# Reading mutations in a nanobody against a DUF2147 protein

The surface this nanobody covers is built mostly from strands, with loops at its edges, and it mixes charged, polar and nonpolar side chains. It belongs to a DUF2147 domain-containing protein from Methylobacteriaceae, possibly shown here as a single domain.

Target: MRTLILAAALAASAVATADEFWPDYSSGWQFALSESAGPGRERYGVVDAEPTGRAEWRVRVECGVRSTRDGQVLSRAVGTGSSGRGASPGFGGQWDWEGGQKGGSFVVTQYRRAPERLDLPGEFTAPECPQRGTGALSSGD

Starting nanobody: DVQLQESGGGLVQAGGSLRLSCAASGSTLNLLFLGWWRQAPGKEREFVARITASGFTRLADSVKGRFTISIDSAENTLALQMNRLKPEDTAVYYCFALYRGFYWGQGTQVTVSS

Residues are numbered sequentially along each chain, without an antibody numbering scheme. All structures and binding outcomes are computed, and none has been measured. Each variant is built from, and compared with, the best design so far, called the working design.

## R58N/Y99S

Problem: Is the nanobody predicted to be a worse binder after R58N/Y99S?

Solution: Yes, it is predicted to bind worse. In the working design, Arg58 in CDR2 forms salt bridges with target Asp48 and Glu50, and Tyr99 in CDR3 hydrogen-bonds to target Glu42. The variant has no reliably modelled pose. Asparagine lacks the charge and serine the reach, so either mutation could be responsible.

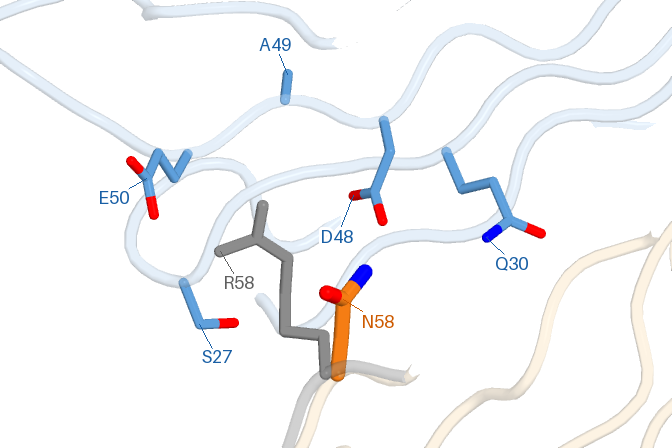
R58N, laid onto the earlier pose, near target Asp48, Ala49 and Glu50, with the old side chain gray, the new one orange and target residues blue. Throughout, dashed lines are the polar contacts of just the one model drawn; only those that persist from model to model count as bonds in the text.

## R58T/R100Y

Problem: After R58T/R100Y, how well does this nanobody bind?

Solution: Probably less well than before, and its placement becomes uncertain. Threonine cannot reproduce the salt bridges of binder Arg58, while Arg100 in CDR3 only grazes target Ser34 and Glu42 to begin with. Losing the bridges is a plausible cause, but the mutations are not tested apart.

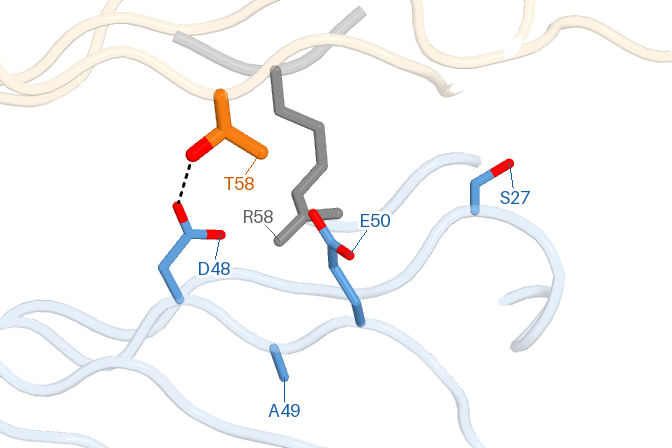
R58T beside target Asp48, Ala49 and Glu50.

## F33L

Problem: How would you describe the impact of F33L on binding?

Solution: Negative, most likely. Phe33 in CDR1 rests against target Gln30, Ala32 and Val46, and with leucine no dependable pose emerges. Both side chains are hydrophobic, which suggests that this patch needs the size or flat face of the ring.

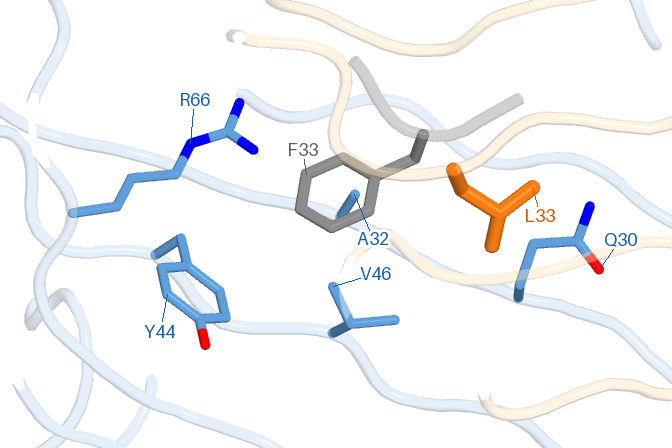
F33L among target Gln30, Ala32 and Val46.

## L98T

Problem: Does L98T improve the predicted affinity for the target?

Solution: No, predicted affinity drops. Leu98 in CDR3 lies along target Ala136, Leu137 and Ser138, whereas the threonine variant cannot be placed with confidence. A shorter, more polar side chain probably covers this strand poorly.

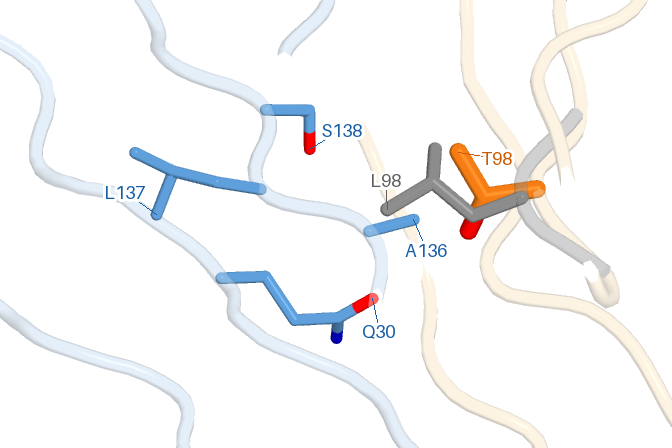
L98T next to target Ala136, Leu137 and Ser138.

## L31D

Problem: Were the nanobody to carry L31D, how would it fare against the target?

Solution: Likely worse than the working design. Leu31 in CDR1 touches target Thr68, and its backbone hydrogen-bonds to target Arg66. Aspartate might seem a good partner for that arginine, yet the modelled complex becomes unreliable. Putting a charge in place of a nonpolar contact may cost more than it returns.

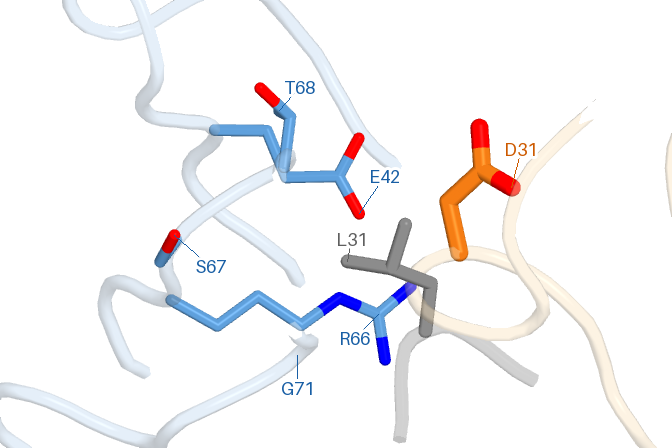
L31D near target Arg66, Ser67 and Thr68.

## L98Q

Problem: Does the L98Q version have improved predicted binding?

Solution: No, predicted binding declines, with no trustworthy pose. Glutamine has the length that threonine lacks, so reach alone does not appear to replace binder Leu98 against target Ala136 to Ser138. Both results point to a need for nonpolar bulk.

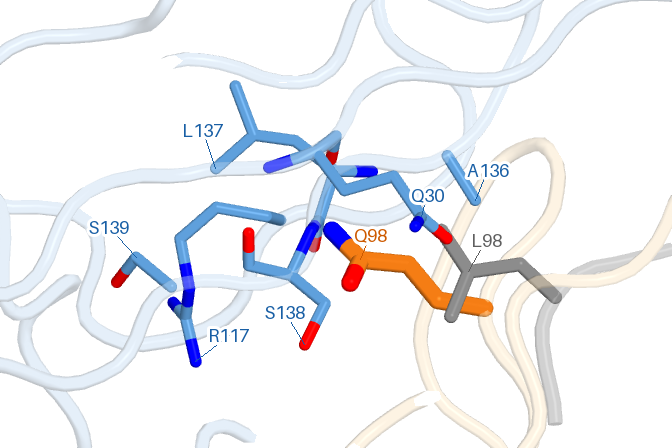
L98Q, laid onto the earlier pose, by target Ala136, Leu137 and Ser138.

## R50N

Problem: Is the nanobody predicted to be a worse binder after R50N?

Solution: No, it is predicted to bind far better. Arg50 in CDR2 leans on target Gln30 and forms a salt bridge with target Asp48; Asn50 instead makes a hydrogen bond to Asp48.

The surrounding contacts shift too. Binder Phe33 trades target Ala32 for Val47, and binder Trp37 reaches target Ser27. Binder Phe56 leaves target Asp48, binder Arg58 loses its bridge to target Glu50, and binder Glu44 nears the like-charged target Asp141. A compact, neutral residue may let the whole face settle more comfortably. R50N joins the working design.

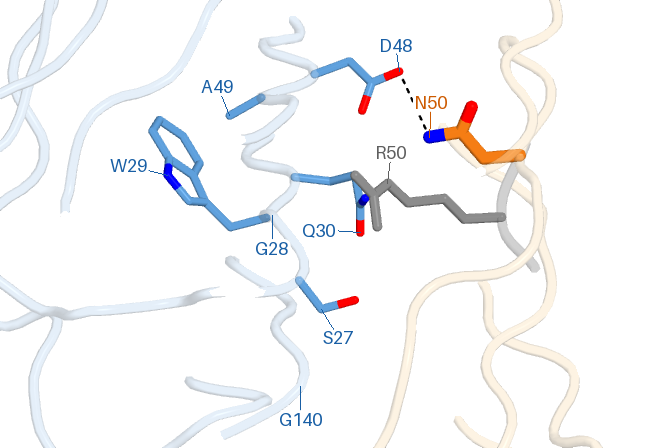
R50N with target Ser27, Gln30 and Asp48.

## N50K

Problem: After N50K, how well does this nanobody bind?

Solution: Probably far less well than before. Lysine could in principle turn the hydrogen bond between binder Asn50 and target Asp48 into a salt bridge, but no convincing pose results. Since arginine also trails asparagine, long positive side chains seem to fit poorly here.

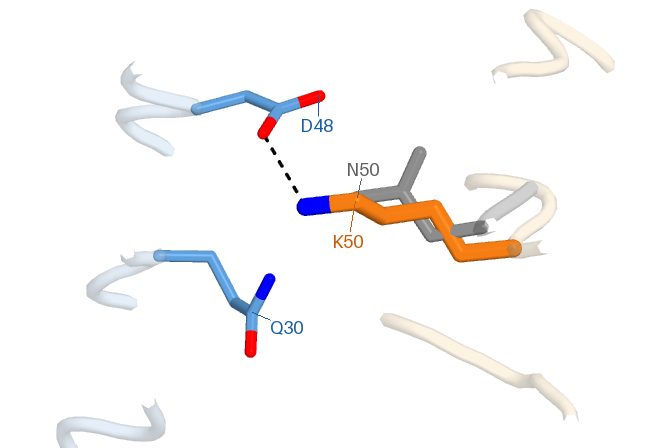
N50K beside target Gln30 and Asp48.

## R58K

Problem: How would you describe the impact of R58K on binding?

Solution: Strongly negative, most likely. Binder Arg58 now lies against target Asp48 and Glu50 and forms a salt bridge with Asp48. Lysine keeps the charge, yet the pose becomes uncertain. The site probably depends on arginine's broad guanidinium group, which can donate several hydrogen bonds at once.

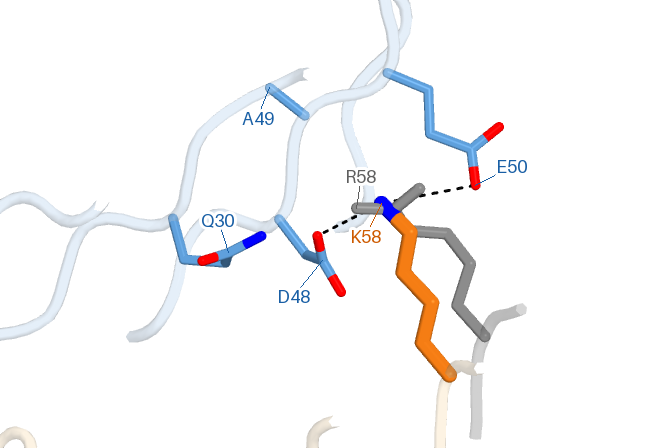
R58K near target Asp48, Ala49 and Glu50.

## S54K/Y99F

Problem: Does S54K/Y99F improve the predicted affinity for the target?

Solution: No, predicted affinity drops sharply. Ser54 in CDR2 hydrogen-bonds to target Glu62, while binder Tyr99 both touches and hydrogen-bonds to target Glu42. The variant has no well-defined placement. Phenylalanine lacks the bonding hydroxyl, and lysine adds bulk and charge near target Arg76, so either could do the harm.

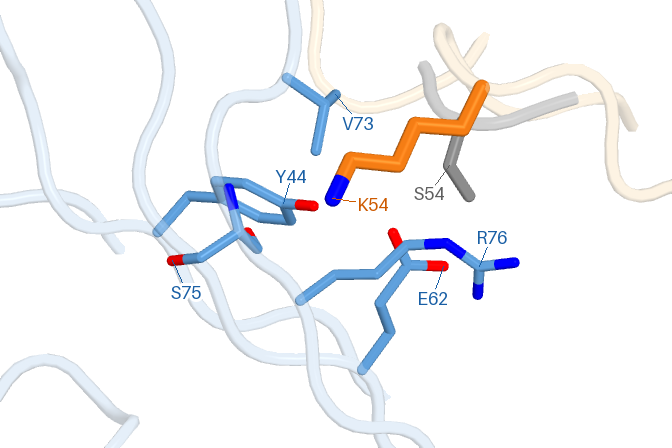
S54K, laid onto the earlier pose, near target Tyr44, Glu62 and Arg76.

## N30L

Problem: Were the nanobody to carry N30L, how would it fare against the target?

Solution: Likely better than the working design. Asn30 in CDR1 hydrogen-bonds to target Arg66 through its backbone. Leu30 keeps that bond and adds packing against target Arg66 and Thr68, which plausibly explains the gain, since arginine's stem and threonine's methyl group offer nonpolar surface.

Elsewhere, binder Arg58 gains a hydrogen bond to the backbone of target Ala49, binder Glu44 moves away from target Asp141, and binder Phe102 loses touch with target Leu118. N30L is carried forward alongside R50N.

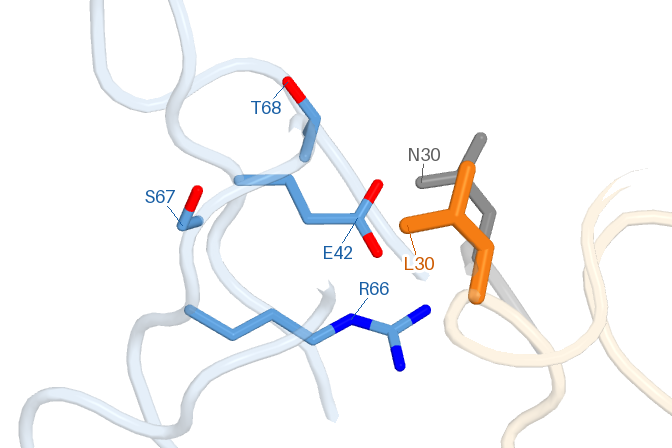
N30L by target Arg66, Ser67 and Thr68.

## R58E

Problem: Does the R58E version have improved predicted binding?

Solution: No, predicted binding declines steeply, and the nanobody cannot be positioned reliably. Glutamate can make neither binder Arg58's salt bridge with target Asp48 nor its hydrogen bond to the backbone of target Ala49. Repulsion from target Asp48 and Glu50 probably adds to the loss, though the lysine result suggests that charge is only part of the requirement.

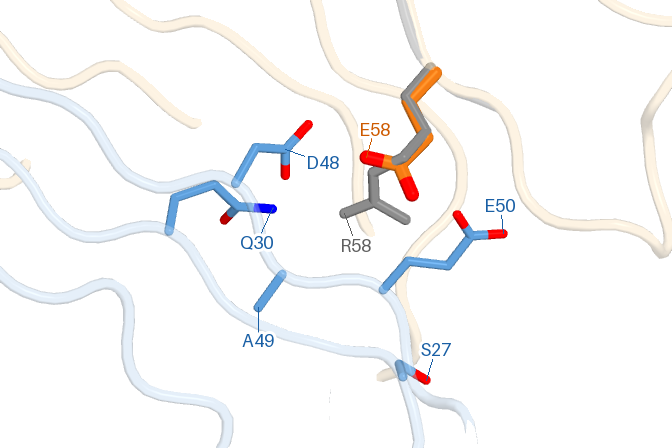
R58E, laid onto the earlier pose, beside target Asp48, Ala49 and Glu50.

## N50D

Problem: Is the nanobody predicted to be a worse binder after N50D?

Solution: Yes, it is predicted to bind far worse, with no credible pose. Aspartate matches binder Asn50 in size but replaces its hydrogen-bond donor with a negative charge facing target Asp48. Taken with arginine and lysine, this suggests that the position needs both small size and a neutral donor.

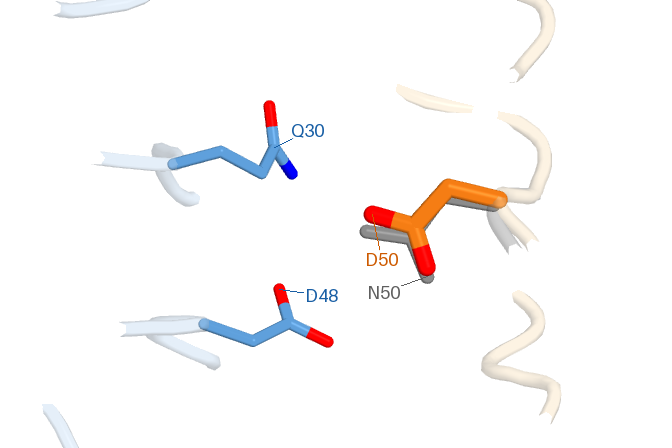
N50D, laid onto the earlier pose, next to target Gln30 and Asp48.

## S54D/R100L

Problem: After S54D/R100L, how well does this nanobody bind?

Solution: Probably far less well than before. In the working design, binder Ser54 hydrogen-bonds to target Glu62 and Arg76. Asp54 forms salt bridges with target Arg60 and Arg76, but sits close to the like-charged Glu62.

Binder Arg100 by now has a hydrogen bond to target Ser34, a salt bridge with Glu42 and contact with Thr134, whereas Leu100 only brushes target Ser34, Thr134 and Ala136. Binder Phe47 also loses its backbone hydrogen bond to target Ser27. The new bridges apparently fail to offset these costs, although the blame cannot be divided between the mutations.

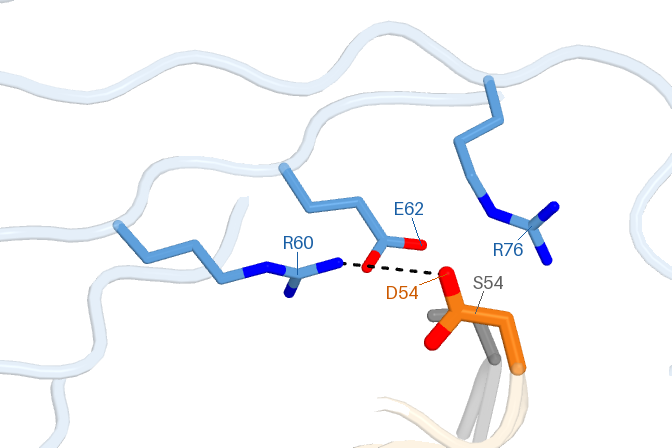
S54D among target Arg60, Glu62 and Arg76.

## F96Y/F102L

Problem: How would you describe the impact of F96Y/F102L on binding?

Solution: Positive, most likely. Both positions lie in CDR3. Phe96 rests on target Gln30, while Tyr96 hydrogen-bonds to it and also contacts target Ser138. Leu102 touches Ser138 just as Phe102 does. Framework Arg45 gains a backbone-to-backbone hydrogen bond with target Gly140, although binder Glu44 again approaches target Asp141. The added hydroxyl is an appealing explanation, but neither mutation is tested alone. Both enter the working design.

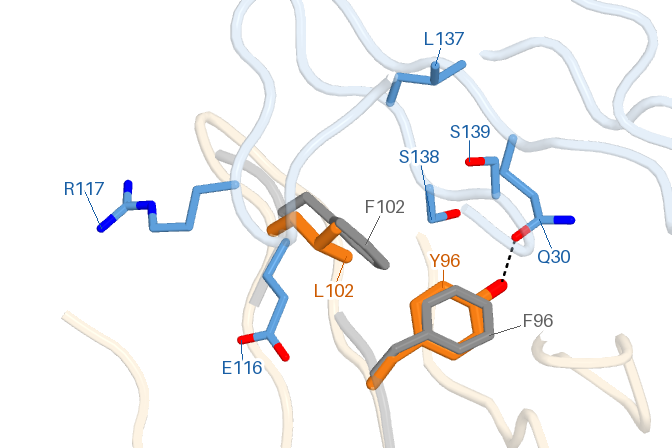
F96Y/F102L near target Gln30, Leu137 and Ser138.

## The resulting design

The best design overall carries N30L/R50N/F96Y/F102L. It is predicted to bind far better than the starting nanobody, with a confidently modelled interface.

Final nanobody: DVQLQESGGGLVQAGGSLRLSCAASGSTLLLLFLGWWRQAPGKEREFVANITASGFTRLADSVKGRFTISIDSAENTLALQMNRLKPEDTAVYYCYALYRGLYWGQGTQVTVSS

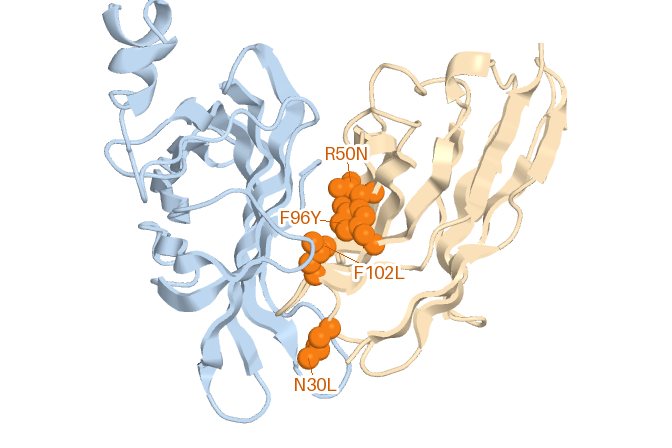
The whole final complex, with the target pale blue, the binder pale orange and the side chains that differ from the start as orange spheres.

## What this target wants from a binder

Around target Asp48 and Glu50, the predictions favor a small, neutral hydrogen-bond donor at binder position 50 and arginine specifically at 58. They disfavor lysine or an acidic residue at either position.

For packing, they favor Phe33 over target Gln30 and Val46, Leu98 against target Ala136 and Leu137, and leucines at 30 and 31 near target Arg66 and Thr68. Shrinking the ring at 33 or introducing polarity at 31 or 98 is predicted to weaken binding.

With less certainty, because the evidence comes from paired mutations, they favor keeping Ser54 by target Glu62, keeping Tyr99 and Arg100 by target Glu42, and combining Tyr96 with Leu102 near target Ser138. Throughout, a chance to form a salt bridge is a weaker guide than whether a side chain's size and chemistry suit its neighbors.